Q: What surface of the target does this minibinder cover?

A: The target is a DUF3168 domain-containing protein from Pseudomonas. The binder's first and third helices cover one target helix and the neighbouring strands and loops, a partly hydrophobic surface with charged edges. All structures and binding outcomes here are computer predictions rather than measurements.

Q: The target sequence is: MSRSLCLTREYLGVTTRIECAVLPLAGDQGLWTLICIAGMSARQPSAIKAQGPFHGPLVVEEILDEIAESLAGQGYGACNEPLIWRVHAQAELRRLNGDSGHSRVVHLSWPES

The starting binder, our first baseline, is: VRLFAGSRFARELLERFARELDRLVRESEGLSAEEVRRRAARFAARAEREIAREPSGRRRAIGIFFLILQLVVLEEKLEARER

Here is the predicted structure of the unmutated complex.
Amino acid sequence: MSRSLCLTREYLGVTTRIECAVLPLAGDQGLWTLICIAGMSARQPSAIKAQGPFHGPLVVEEILDEIAESLAGQGYGACNEPLIWRVHAQAELRRLNGDSGHSRVVHLSWPES
Amino acid sequence: VRLFAGSRFARELLERFARELDRLVRESEGLSAEEVRRRAARFAARAEREIAREPSGRRRAIGIFFLILQLVVLEEKLEARER
Repeated sequence: MSRSLCLTREYLGVTTRIECAVLPLAGDQGLWTLICIAGMSARQPSAIKAQGPFHGPLVVEEILDEIAESLAGQGYGACNEPLIWRVHAQAELRRLNGDSGHSRVVHLSWPES
Repeated sequence: VRLFAGSRFARELLERFARELDRLVRESEGLSAEEVRRRAARFAARAEREIAREPSGRRRAIGIFFLILQLVVLEEKLEARER
């Protein structure tokens, strides 16, 4: 079961948007990733980062909850709008699963849990 | 590792990065966007090295995400100046 989150914050007339998705990696090995996309609303993303792999979705959802809680304290609010960067999240997922960009590049951080 | 301890870690880290970004913006008044980005890159490199020393993969992931977010905020501020 995947989960996503959209948060926005307005500052000086500019809206920052954050979309995060908890997604399973290919291979049916119980590995999951957190894909975080940030940028200005209604534009192409400024940053896309994938974290993981993690064993199971629950640890990833806990990370997402912690991120959301921290950002709420920084003025971010939930947006109920459809995700605008779903295509970008899927492209990053395909890259992680070794499609046309085939490489042995691993994430910079690995889970310790 | 406790969930509450992780929440305090994340909140304190985000607040620290926000303060450092605010300082960077104030100290960069009058500088070109390119120079501000160079200063931001140096800050980001230091922050990434600090985050890499964190033994928890969970905490490293949170730290990297917050760093990226602050860099996006900086780009927003620079773009707002140009308009």

How does the mutation S7Y fare?

A: It is predicted to be harmful, so the baseline stays. S7, in helix 1, hydrogen bonds to target E69. Tyrosine may fit poorly there, but the mutant cannot be placed reliably enough to tell.

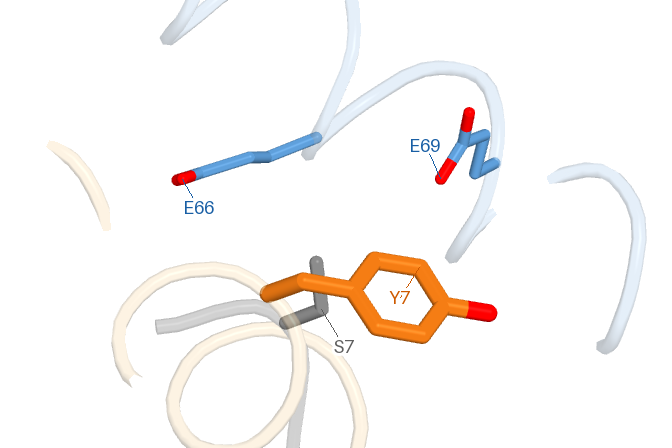
S7Y is shown with the old side chain in gray, the new one in orange, and target E66 and E69 in blue. Each close-up shows one of several predicted models, with close polar atoms joined by dashes; only those that persist from model to model count as bonds in the text.

Q: What about K77Y, in helix 3?

A: The modelled interface improves greatly, and this design becomes the baseline. Lysine rests against target Y11, whereas tyrosine meets target L12. The binder also shifts: its R11, D22 and V25 gain contacts with target S70, Y11 and L12 respectively, while some helix 3 contacts disappear. The benefit may come from this repositioning as well as from pairing a ring with leucine.

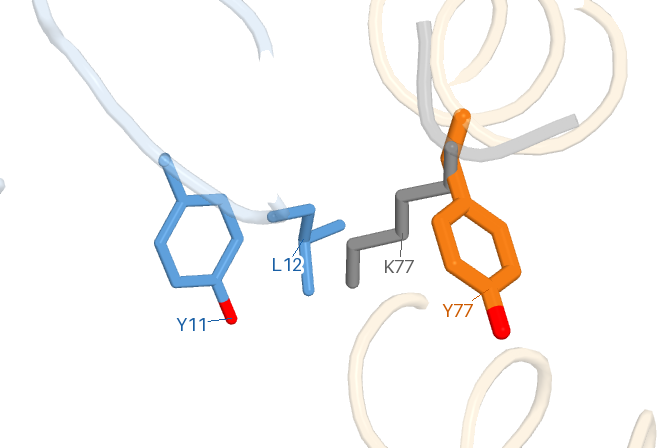
K77Y is shown with target Y11 and L12.

Q: What does G57E do?

A: It is expected to enhance affinity and is carried forward. Glycine has no consistent partner, while glutamate lies against target F54, and binder R58 regains its packing against target E62. The glutamate forms no salt bridge, so its carbon chain, or its greater preference for helices, may be what helps.

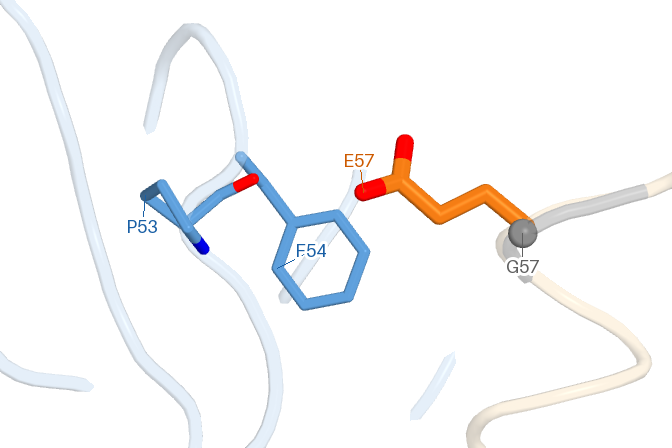
G57E appears beside target P53 and F54.

Q: And R58Y, next door?

A: This design is predicted to bind more weakly and is set aside. Arginine forms salt bridges with target E62 and E66 and leans on target I63. Tyrosine keeps only I63, and binder E57 loses target F54. This acidic patch appears to favor a positive charge.

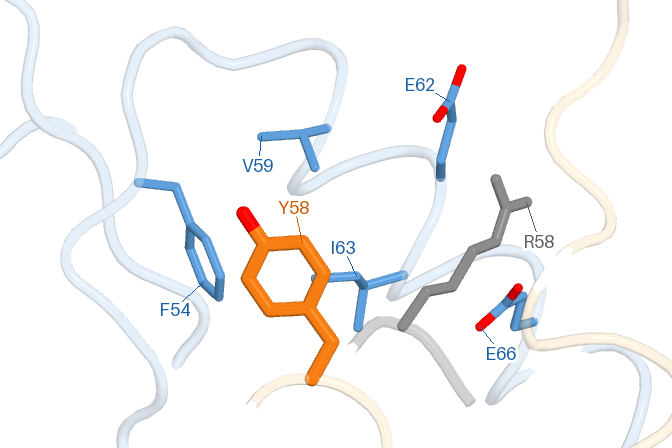
R58Y is shown with target F54, E62, I63 and E66.

Q: How does I68Y compare with the baseline?

A: The modelled interface deteriorates, so isoleucine stays. From the middle of helix 3, it sits against target K49, while tyrosine finds no steady contact. Binder I64 also loses K49, and binder A61 loses a backbone hydrogen bond to target Q51, suggesting that the larger ring unsettles its neighbours.

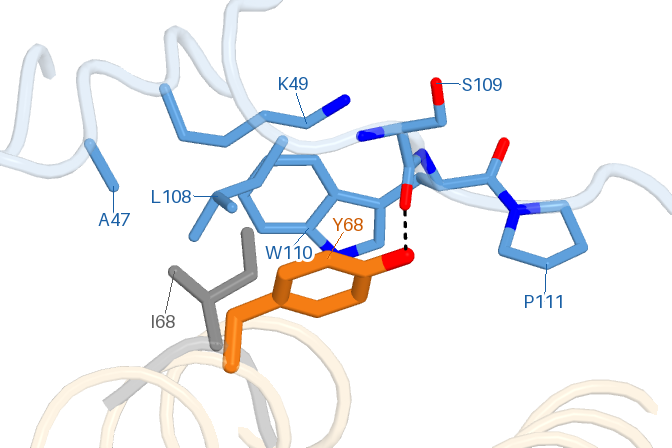
I68Y is drawn with target A47, K49, L108 and W110.

Q: What happens with G6H/S7H/R11T/E79A?

A: The combination is predicted to be harmless but brings no gain, and it is not kept. H7 hydrogen bonds to target E69, which serine only grazes in this baseline. T11 keeps the backbone hydrogen bond to target S70 and adds further hydrogen bonding there. Positions 6 and 79 contribute little contact either way, and binder R58 loses packing against target E62. Small effects may cancel, but they cannot be separated.

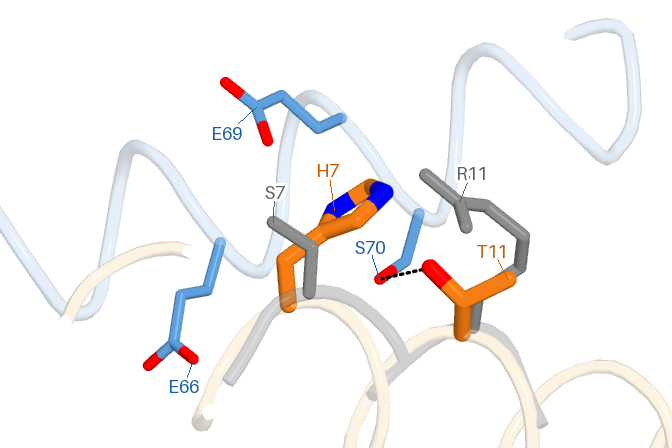
S7H and R11T are shown with target E66, E69 and S70.

Q: Does E15S make a difference?

A: Predicted binding is essentially unchanged, and the baseline stands. Glutamate and serine both just brush target Q74, so this helix 1 position seems peripheral.

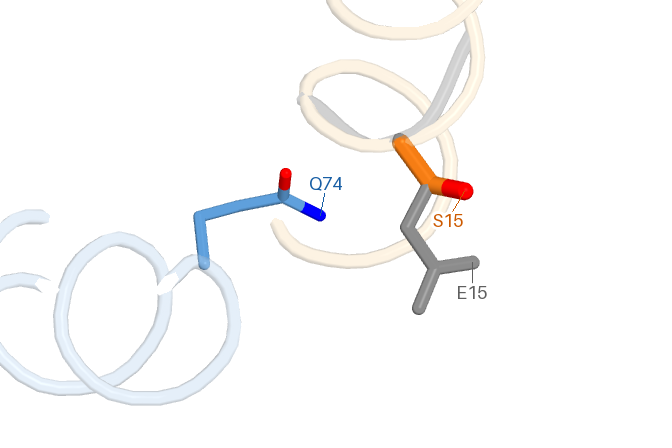
E15S appears near target Q74.

Q: What about F66D?

A: It is expected to reduce affinity sharply and is dropped. F66 lies against I67, S70 and L71 on the target helix. The mutant has no dependable bound arrangement, but burying a charge against this largely nonpolar patch is probably costly.

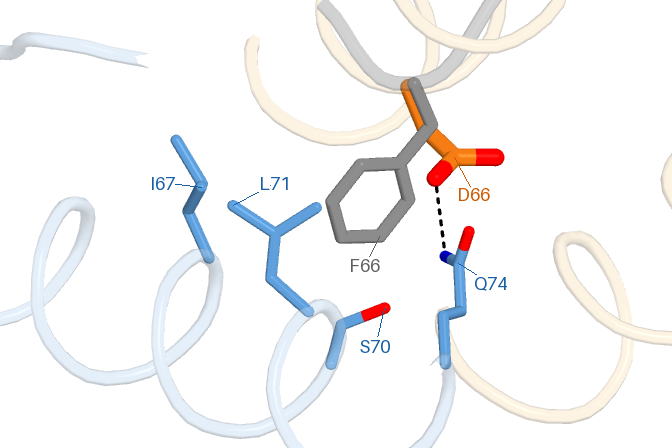
F66D is shown with target I67, S70, L71 and Q74.

Q: And F66A, at the same position?

A: This too is predicted to be very harmful, leaving the binder's placement uncertain, so F66 remains. Alanine adds no charge, which suggests that losing the ring's coverage of target I67, S70 and L71 is damaging in itself.

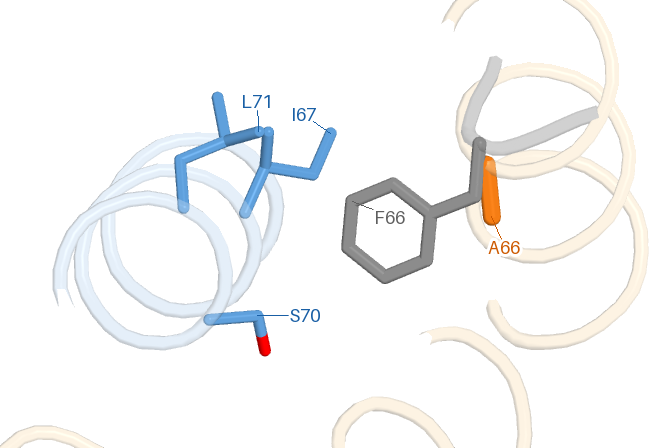
F66A is drawn with target I67, S70 and L71.

Q: How does S7Y/F66S/V73I/E79A fare?

A: The modelled interface deteriorates severely, and none of these mutations is kept. In the baseline, F66 covers the target helix, V73 touches target T16, and S7 and E79 make little or no contact. The new contacts are unclear. F66S is a plausible culprit given the other replacements there, but this design does not isolate it.

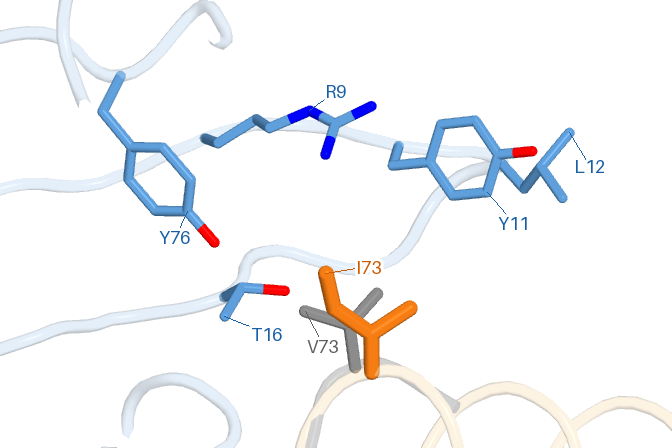
V73I is shown with target R9, Y11, L12, T16 and Y76.

Q: What is the effect of I62R?

A: The design is predicted to bind far more weakly, so I62 is retained. Isoleucine nestles against target E66 and I67. Although arginine could in principle pair with E66, no reliable complex emerges. A compact hydrophobic side chain probably suits this spot better than a long, charged one.

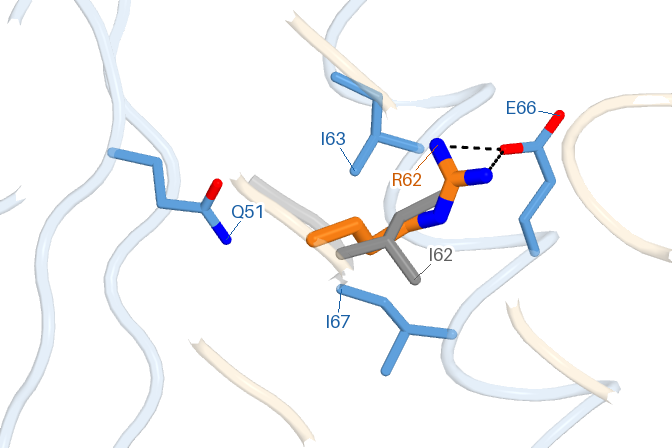
I62R appears among target Q51, I63, E66 and I67.

Q: What does F66W do?

A: It is predicted to be strongly harmful and is discarded. Phenylalanine's contacts with target I67, S70 and L71 give way to an unresolved placement. Tryptophan is also aromatic but larger, so the site seems to select for size and shape as well as hydrophobicity.

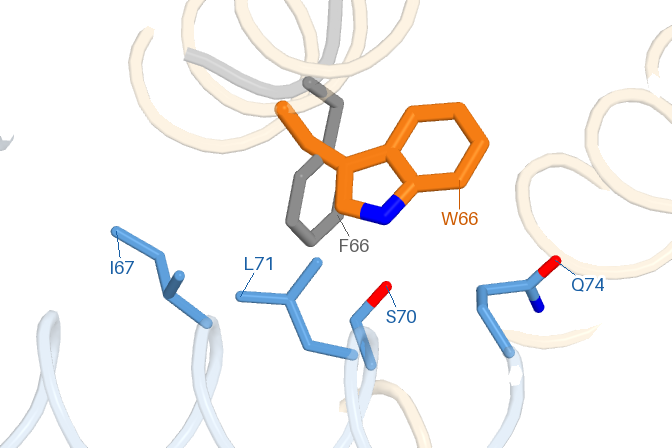
F66W is shown with target I67, S70, L71 and Q74.

Q: And Y77V?

A: It is expected to reduce affinity, so tyrosine stays. Valine keeps target L12 and also reaches target Y11, as does binder V73, while binder R58 loses packing against target E62. These contacts do not clearly explain the decline.

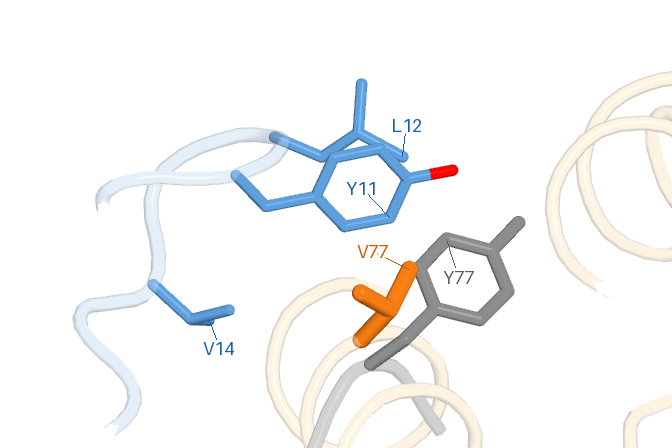
Y77V is drawn with target Y11, L12 and V14.

Q: What happens with E76W?

A: The modelled interface deteriorates markedly, and the baseline holds. Glutamate touches target V14 and M40 and hydrogen bonds to target T16 and the M40 backbone. Tryptophan spreads over target T16, A38, G39, M40 and S46, hydrogen bonding to S46 instead. Binder A61, I64 and F66 all lose contacts, so the bulky ring may both sacrifice useful polar bonds and disturb helix 3.

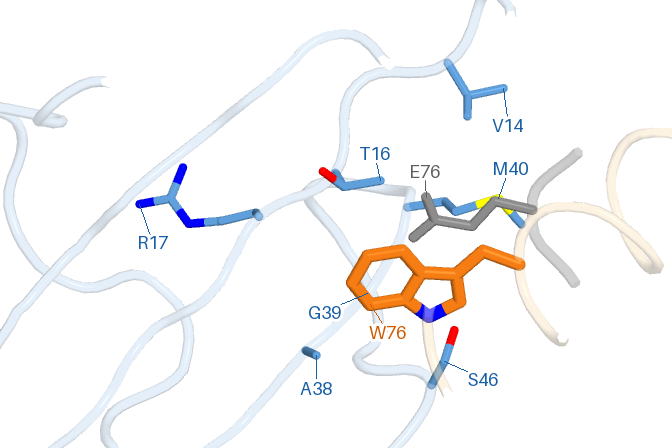
E76W is shown with target V14, T16, A38, M40 and S46.

Q: How about L21A/R58Y/I64L/I68V?

A: This design is predicted to bind much more weakly and is not adopted. Beforehand, L21 skims target Y11, R58 pairs with target E62 and E66, and I64 and I68 meet target K49. Afterwards, the structure is too uncertain to read. R58Y is unfavorable alone and probably contributes, but the others' shares are unknown.

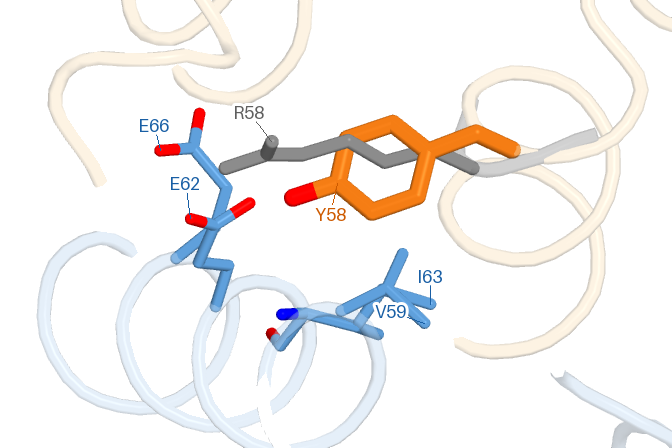
R58Y appears with target V59, E62, I63 and E66.

Q: What does S7K/I64R/L69F/V73F do?

A: It is predicted to bind more tightly and becomes the baseline. K7 forms a salt bridge with target E69, which serine hardly reaches. R64 keeps target K49 and adds a hydrogen bond to target Q51. F69 retains target I18 and trades target Y76 for C36, A38 and L71, while position 73 moves from target T16 to Y11, L12 and V14. Binder F65 gains contacts, and binder R58, A61 and I62 lose some. Fuller packing and new polar pairs may both help, but no single mutation can take the credit.

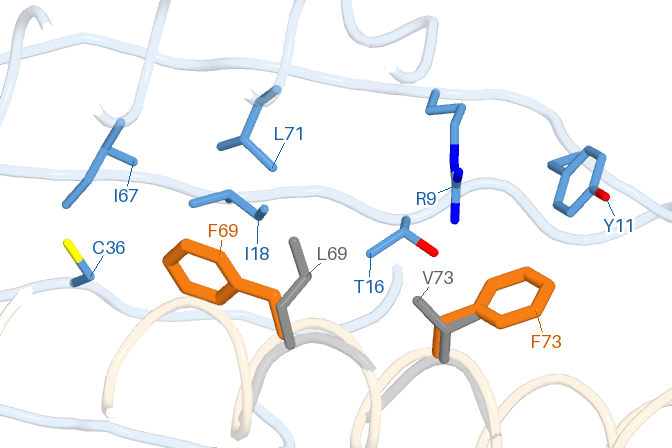
L69F and V73F are shown with target Y11, T16, I18, C36 and L71.

Q: Which design is best overall?

A: The one carrying S7K/G57E/I64R/L69F/V73F/K77Y, which has a confidently modelled interface and is predicted to bind far more tightly than the start.

Its sequence is: VRLFAGKRFARELLERFARELDRLVRESEGLSAEEVRRRAARFAARAEREIAREPSERRRAIGRFFLIFQLVFLEEYLEARER

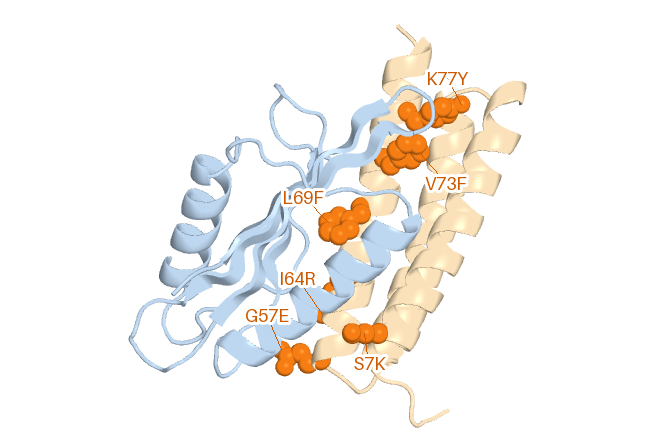
The whole final complex shows the target in pale blue and the binder in pale orange, with side chains that differ from the start as orange spheres.

Q: What does this target want from a binder?

A: The predictions favor a hydrophobic face on helix 3. Binder I62 and F66 lie against the target helix, F65 and F69 reach between that helix and the strands, and I68 rests on target K49. Around target L12, they favor tyrosine at binder position 77 over lysine or valine.

Around that core, they favor binder R58 for target E62 and E66, binder E57 beside target F54, and binder E76 making hydrogen bonds near target M40. Binder K7, R64, F69 and F73 are supported only as a group.

The changes to avoid are shrinking, enlarging or charging F66, putting arginine at 62, and placing bulky rings at 58, 68 or 76. Tyrosine at 7 is also disfavored. Extra contacts alone do not ensure a better modelled interface, especially when they come at the expense of existing ones.